# Reshaping an antibody against a VOC domain-containing protein

The target is a VOC domain-containing protein from the Terrabacteria group, and the sequence here may cover just one domain of it.

Target sequence: MENKFELAHLGINTPDPESALELAKLLSLVFNLNPRHGQKSEFAGEYFECMKSPFLGENGHIAMRTPDLDAAVEELRGKGFAFKMETAAYTEDGKLKNIYLDDEFGGFAIHIMRG

The site runs from a helix (target Leu21 to Val30) through a loop (Asn32 to Asn34) into a strand (Pro35 to His37), with Glu42 nearby. The binder is an antibody Fv, numbered sequentially along each chain.

Starting design: VH: QVQLVQSGAEVKKPGSSVKVSCKASGGISIVDPVGWVRQAPGQGLEWVGSVLFTFGKANYARKFQGRVTITADKSSNIAYMELTSLRFEDTAVYYCARQELLVYDDDDSPRSFLMDVWGQGTTVTVSS VL: QSALTQPPSASGSPGQSVTISCTGTYNDAGRYSYVSWYQQHAGKVPKLMIFEFDKRPSGVPDRFSGSKSGNTASLTVSGLQAEDEADYYCSSTAGKKWGLVFGGGTKLTVL

The predicted pose of the binder on its target:
């Protein structure tokens, strides 16, 4: 059975928290999105995550969501993809919440997340 | 620390045009829009239009559509409002103000703007 | 069409409380909209007094308070002082644009 993947958001690297906030506000003004403060990022609606400091991916990152993240990880491993295990994040009850692929695509880091 | 300084008073004839400038200085760069608000003698505050500094894109109150052009020069941090085909009722004080987009900790709050930083106002008098 | 309706005037004696209404907050284009309040003394620029219905910017005395009920926002000035004599405007975000709507203003007289 094939796992279904959907685009969740685009991550954009910025050098500092002020730059992240400015970018999130700009995208929100242009596209009529609701800006929101996050811990590591400033958000413009659900589509854009503006990182408060540079992170993985030369061009930024792409988040793909899937209903069964554990099954999706197994499927991608079966296709020969590895994961950056140090990026694994877990829910309070110990379920994998998101994880980055080892490879970059067009200069973007890719993470998959449960959803 | 952010300041908005406007150009000086203007006296104009009916049918002519006026262009008011608003220079932003100090503090943080202007990402929020600059809004223009007018107040005729003895009257209330009336929004004219706003410009997004980064791209120079503007929108206008329906009442002024077709007579007003609002622009911004990002390199100089100056916004402009030009009003054409002036009428006697266009006599007013014209303010620029930073139109701050509020940012919340939750995703349920609606988009909201407020004007915390105002220019000193530019009096435009239309008389024959 | 967005409209905010205020009484044209209000008055009170020193030490009393005065409440100014702003009606139309939930009916503006059928959307939820926060209301802000501005004070303007004669010949001066407007000053932000209240935002998000009931929040005060730093430096605004706590005798200025805001509230909402239904489609009406209210500004209350308690412990009225002579310097509170000014025009007061409510404002909200207009629809889908970067626009603002102002109420017609209320002239507050301190007797």
């Amino acid at each position: 059975m094939e796992n279904k993947f959907e685009l969740a958001h685009l991550g954009i690297n910025t050098p500092d928290p002020e730059s992240a906030l400015e970018l999130a506000k700009l995208l929100s003004l242009v596209f009529n999105l609701n800006p929101r403060h996050g811990q590591k990022s400033e958000f413009a609606g659900e589509y854009f995550e503006c990182m408060k400091s540079p992170f993985l991916g030369e061009n930024g990152h792409i988040a793909m969501r899937t209903p069964d993240l554990d099954a999706a990880v197994e499927e991608l491993r079966g296709k020969g993809f590895a994961f950056k295990m140090e990026t694994a994040a877990y829910t309070e009850d110990g379920k994998l919440k998101n994880i980055y692929l080892d490879d970059e695509f067009g200069g973007f880091a890719i993470h998959i997340m449960r959803g | 620390q952010v300041q908005l300084v406007q150009s000086g008073a203007e006296v104009k004839k009916p049918g002519s045009s006026v262009k008011v400038s608003c220079k932003a200085s100090g503090g943080i760069s202007i990402v929020d829009p600059v809004g223009w608000v007018r107040q005729a003698p003895g009257q209330g505050l009336e929004w004219v239009g706003s410009v997004l500094f980064t791209f120079g894109k503007a929108n206008y109150a329906r009442k002024f559509q077709g007579r007003v052009t609002i622009t911004a020069d990002k390199s100089s941090n100056i916004a402009y409002m030009e009003l054409t085909s002036l009428r006697f009722e266009d006599t007013a004080v014209y303010y620029c103000a930073r139109q701050e987009l509020l940012v919340y900790d939750d995703d349920d709050s609606p988009r909201s703007f407020l004007m915390d930083v105002w220019g000193q106002g530019t009096t435009v008098t239309v008389s024959s | 069409q967005s409209a905010l309706t205020q009484p044209p005037s209000a008055s009170g004696s020193p030490g009393q409380s005065v409440t100014i209404s702003c009606t139309g907050t939930y009916n503006d284009a059928g959307r939820y909209s926060y209301v802000s309040w501005y004070q303007q003394h004669a010949g001066k620029v407007p000053k932000l007094m209240i935002f998000e219905f009931d929040k005060r910017p730093s430096g605004v005395p706590d005798r200025f308070s805001g509230s909402k009920s239904g489609n009406t926002a209210s500004l209350t000035v308690s412990g009225l002082q002579a310097e509170d004599e000014a025009d007061y405007y409510c404002s909200s975000t207009a629809g889908k644009k970067w626009g603002l709507v102002f109420g017609g203003g209320t002239k507050l007289t301190v007797l």

At the start, heavy CDR-H1 and CDR-H2 lie against the helix, where heavy Asp32 forms a salt bridge with target Lys25. CDR-H3 spans helix, loop and strand, while light Trp98 meets target Leu29.

All structures and shifts in binding described here are computed, and none has been checked by experiment. Each round compares a mutation with the parent sequence, the best design up to that point.

## Round 1: What happens on changing heavy leucine 101 to isoleucine?

Result: The mutation is strongly disfavored by the calculation. Heavy Leu101, in CDR-H3, nestles against target Lys25, Leu29 and Pro35, between helix and strand. Isoleucine is just as large but branches closer to the backbone, which may spoil the fit. That is an inference, since the variant cannot be placed reliably on the target. Leucine stays.

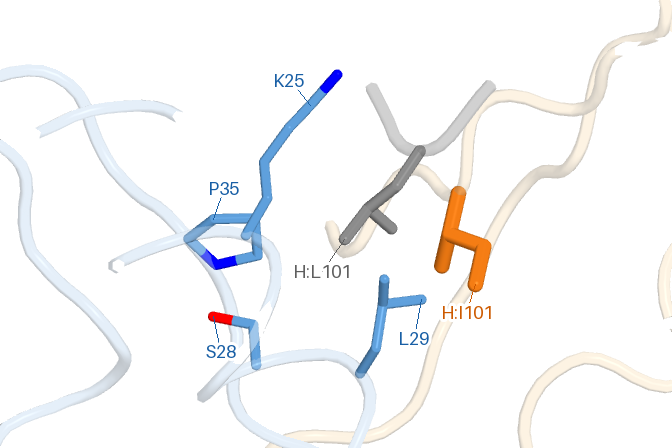
Heavy leucine 101 (gray) to isoleucine (orange), overlaid on the parent's pose, with target Lys25, Ser28, Leu29 and Pro35 in blue. Here and below, any dashes link polar atoms that lie close in one sampled model; a bond that most other predictions lack is treated as absent in the text.

## Round 2: How does heavy arginine 111 to glutamine fare?

Result: The calculation favors glutamine, which joins the parent sequence. The arginine at this CDR-H3 position rests against target Asn32, whereas glutamine hydrogen-bonds to the backbone of target Ser28 and Leu33. A shorter, neutral amide can both donate and accept hydrogen bonds, which probably suits the backbone groups left available where the helix ends.

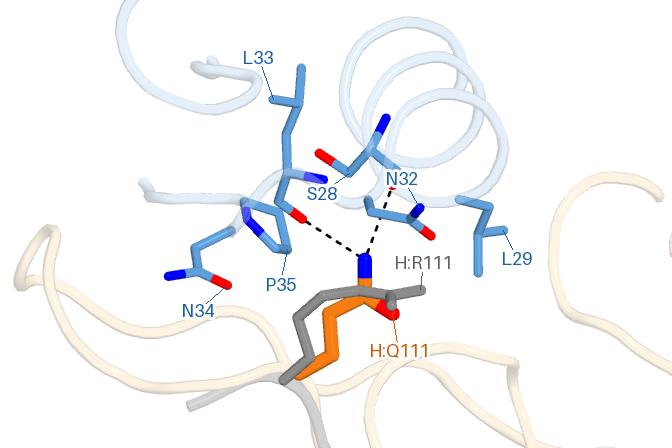
Heavy arginine 111 to glutamine, with target Ser28, Leu29 and Asn32 through Pro35.

## Round 3: What comes of heavy aspartate 105 to tyrosine?

Result: This mutation is favored and is carried forward. Heavy Asp105, in CDR-H3, only grazes target Arg36 and His37, while tyrosine settles against His37. Heavy Val103 also gains a backbone hydrogen bond to that histidine. The broad aromatic ring may give the histidine a better surface to lean on and help seat the loop along the strand.

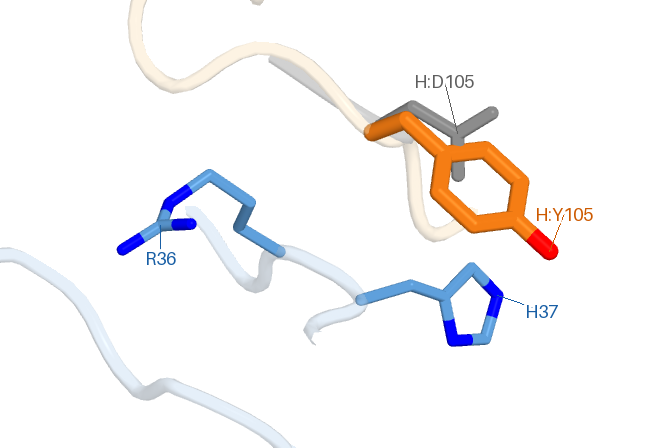
Heavy aspartate 105 to tyrosine, beside target Arg36 and His37.

## Round 4: What does heavy tyrosine 104 to proline do?

Result: Proline is favored by the calculation and enters the parent sequence. Both residues make the same backbone-to-backbone hydrogen bond with target His37, so the contacts do not explain the gain. Proline restricts backbone rotation, and one possibility is that it holds CDR-H3 in a shape suited to the strand.

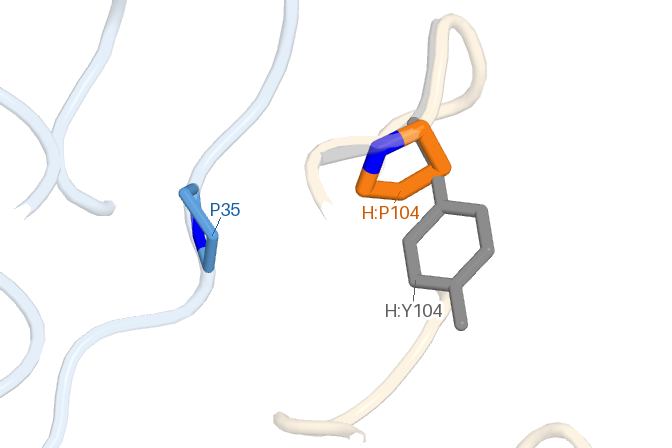
Heavy tyrosine 104 to proline, shown with target Pro35.

## Round 5: How about heavy valine 31 to tyrosine?

Result: The calculation disfavors the swap, so valine remains. In the parent sequence, this CDR-H1 residue lies against target Glu22 and Lys25. Tyrosine keeps Glu22 but trades Lys25 for Leu26. A compact side chain may fit better along the lysine's hydrocarbon stem than a bulky ring does.

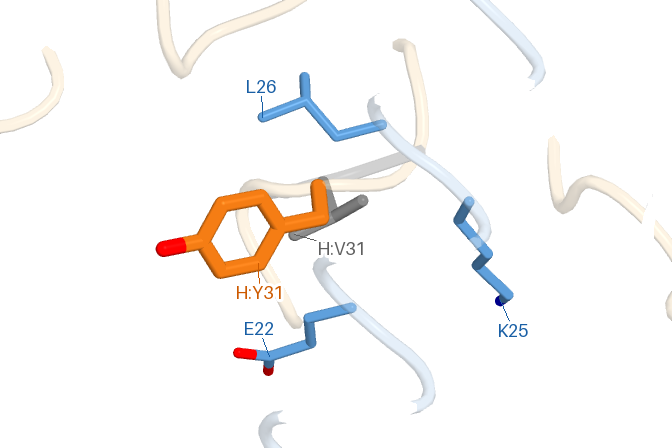
Heavy valine 31 to tyrosine, with target Glu22, Lys25 and Leu26.

## Round 6: What follows from heavy aspartate 108 to glycine?

Result: The calculation is essentially indifferent, and the parent sequence stands. Heavy Asp108, in CDR-H3, has no lasting contact with the target, and glycine merely brushes target Asn34. Neighboring heavy Asp107 gains a salt bridge with target Arg36, but without a net predicted benefit, perhaps because glycine also loosens the loop.

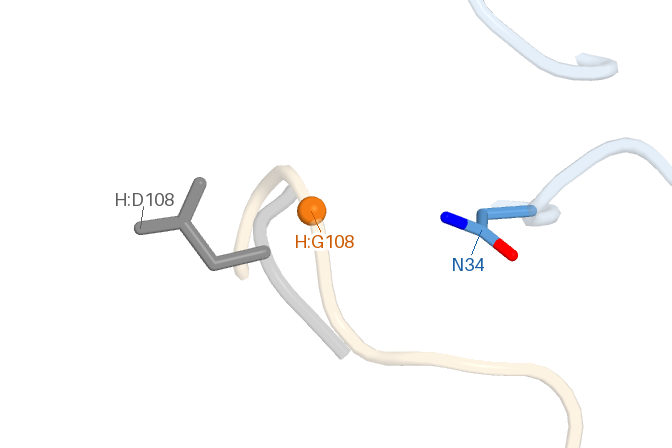
Heavy aspartate 108 to glycine, near target Asn34.

## Round 7: What is the effect of light threonine 93 to serine?

Result: Serine is neither favored nor disfavored, and threonine is kept. Neither residue at this CDR-L3 position engages the target consistently, which may be why losing a methyl group matters little. Heavy Gln111 picks up a contact with target Leu33, with no evident advantage.

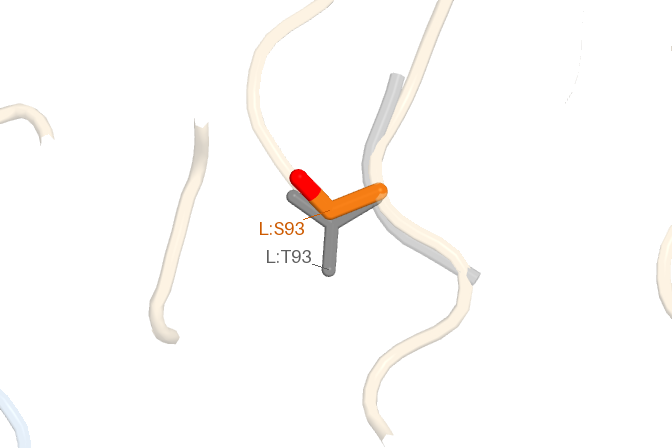
Light threonine 93 to serine, with no target residue close enough to draw.

## Round 8: Where does heavy aspartate 106 to asparagine lead?

Result: The two come out about level, so aspartate stays. Either side chain at this CDR-H3 position only skims target Arg36. Since the mutation removes a negative charge while preserving shape, that charge seems to add little to predicted binding, despite the nearby arginine.

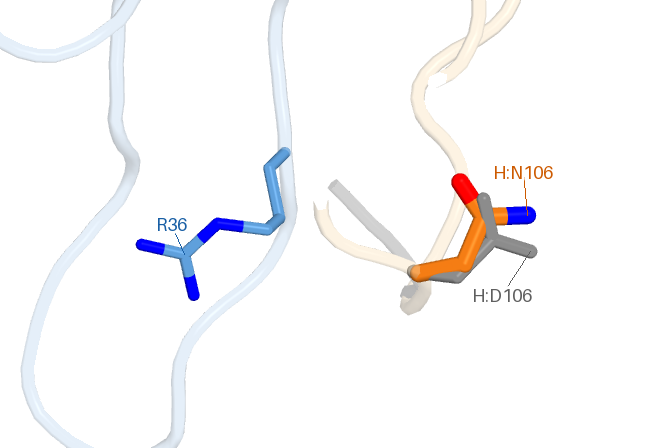
Heavy aspartate 106 to asparagine, next to target Arg36.

## Round 9: How does light lysine 96 to threonine compare?

Result: The calculation shows no real preference, and lysine is retained. Light Lys96, in CDR-L3, leans on target Asn32, which the shorter threonine scarcely reaches. This contact appears to bear little of the load.

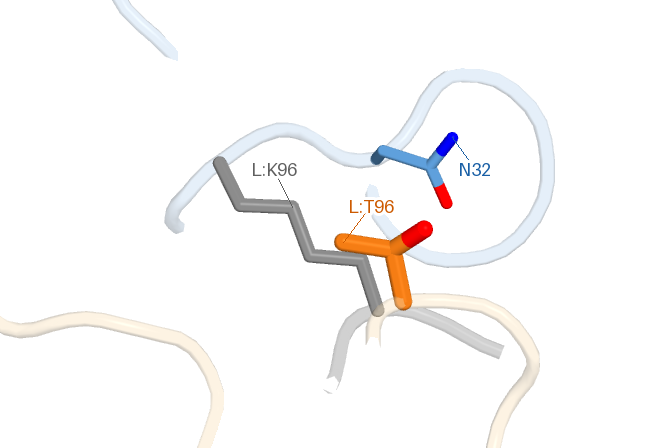
Light lysine 96 to threonine, with target Asn32.

## Round 10: What happens with heavy tyrosine 105 to leucine?

Result: Leucine is disfavored, and tyrosine keeps its place. Both sit against target His37, so contact alone does not separate them. With tyrosine preferred over both aspartate and leucine, a reasonable inference is that the histidine is better matched by a flat aromatic ring than by a small charged or branched aliphatic side chain.

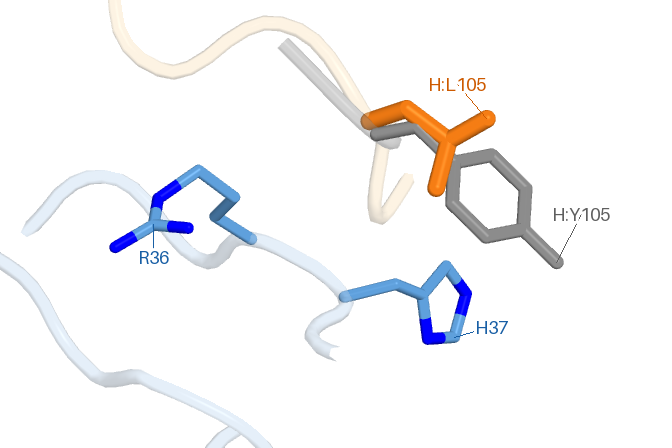
Heavy tyrosine 105 to leucine, beside target Arg36 and His37.

## Round 11: What does heavy valine 103 to glutamate bring?

Result: The calculation disfavors it by a wide margin, leaving the parent sequence unchanged. Heavy Val103, in CDR-H3, fits among target Leu21, Lys25, Pro35, Arg36 and His37, with a backbone hydrogen bond to His37. The variant yields no trustworthy model of the complex. Placing a charge in this snug, partly nonpolar spot is probably costly, even with lysine and arginine close by.

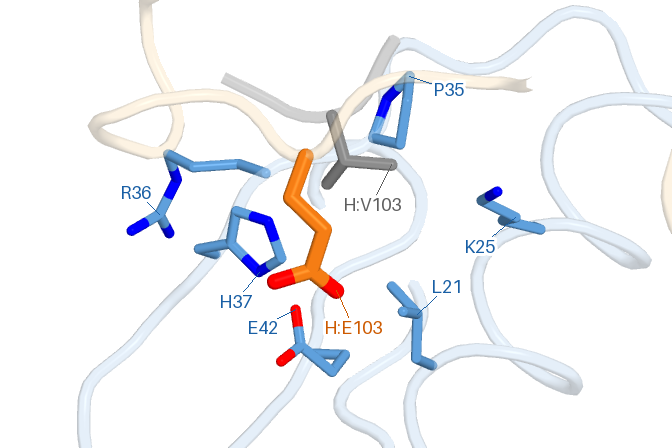
Heavy valine 103 to glutamate, overlaid on the parent's pose, with target Leu21, Lys25, Pro35, Arg36, His37 and Glu42.

## Round 12: How does heavy valine 103 to histidine fare?

Result: Histidine is heavily disfavored, so valine is kept. The variant's position on the target is too uncertain to say what replaces valine's contacts with helix and strand. Histidine and glutamate are both larger and more polar than valine, suggesting that this spot calls for a small hydrophobic side chain.

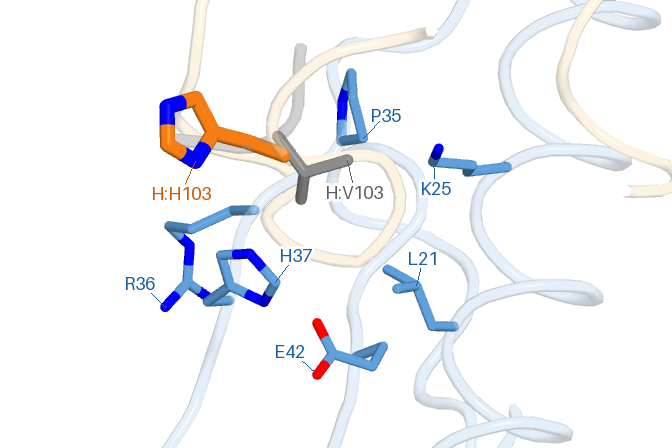
Heavy valine 103 to histidine, overlaid on the parent's pose, among target Leu21, Lys25, Pro35, Arg36, His37 and Glu42.

## Round 13: What comes of heavy phenylalanine 113 to tyrosine?

Result: This mutation is sharply disfavored by the calculation and is dropped. Heavy Phe113, in CDR-H3, presses on target Leu29, as do heavy Pro33, heavy Leu101 and light Trp98. No dependable bound structure emerges with tyrosine. Its extra hydroxyl may lack room or a hydrogen-bonding partner in this hydrophobic cluster.

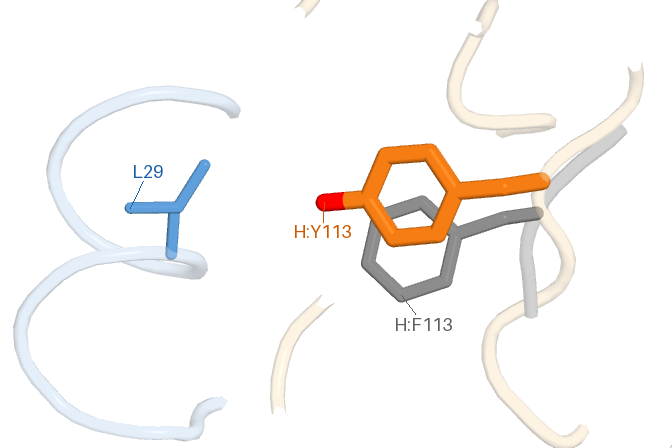
Heavy phenylalanine 113 to tyrosine, overlaid on the parent's pose, with target Leu29.

## Round 14: What is the effect of heavy proline 110 to leucine?

Result: The calculation rates the two about equally, and proline stays. Both make only glancing contact with target Asn34, so this CDR-H3 position probably lies at the rim of the interface, where a larger hydrophobic side chain finds little to hold.

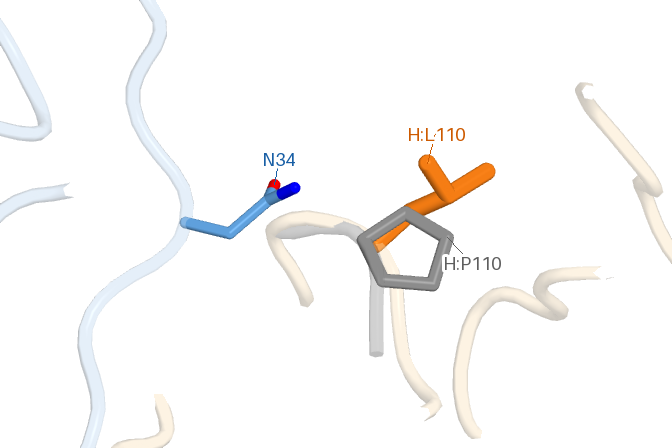
Heavy proline 110 to leucine, near target Asn34.

## The final design

The best design carries three heavy-chain mutations, all in CDR-H3: arginine 111 to glutamine, aspartate 105 to tyrosine and tyrosine 104 to proline. It is strongly favored over the start by the calculation, although its interface is predicted with only moderate confidence.

Final design: VH: QVQLVQSGAEVKKPGSSVKVSCKASGGISIVDPVGWVRQAPGQGLEWVGSVLFTFGKANYARKFQGRVTITADKSSNIAYMELTSLRFEDTAVYYCARQELLVPYDDDSPQSFLMDVWGQGTTVTVSS VL: QSALTQPPSASGSPGQSVTISCTGTYNDAGRYSYVSWYQQHAGKVPKLMIFEFDKRPSGVPDRFSGSKSGNTASLTVSGLQAEDEADYYCSSTAGKKWGLVFGGGTKLTVL

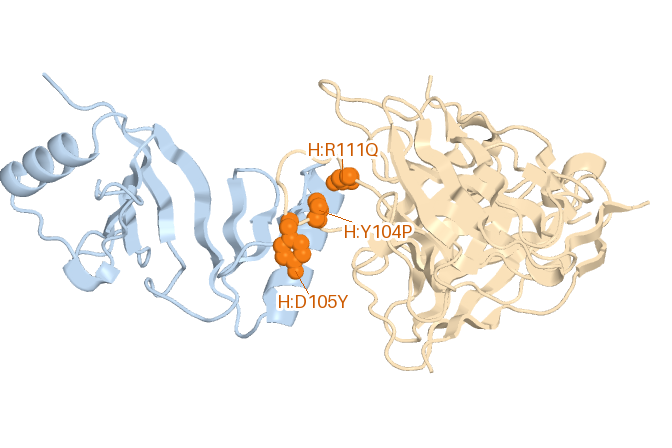
The whole final complex, with the target in pale blue, the antibody in pale orange and side chains that differ from the start as orange spheres.

## What this target wants from a binder

The predictions favor a closely fitted hydrophobic core: leucine at heavy 101 and a small valine at heavy 103 between helix and strand, with phenylalanine at heavy 113 against target Leu29. Along the helix, they prefer compact valine to tyrosine at heavy 31. The modelled interface also includes the heavy Asp32 salt bridge, CDR-H2 against target Leu26 and light Trp98 on target Leu29, though no round tests these.

Around that core, the predictions favor glutamine at heavy 111 to hydrogen-bond with the target's backbone, proline at heavy 104, and an aromatic ring at heavy 105 against target His37. The mutations tried at heavy 106, 108 and 110 and light 93 and 96 make little difference. The changes to avoid most are in the core, where shifted branching at heavy 101, bulk or polarity at heavy 103, or an added hydroxyl at heavy 113 carries a large predicted cost.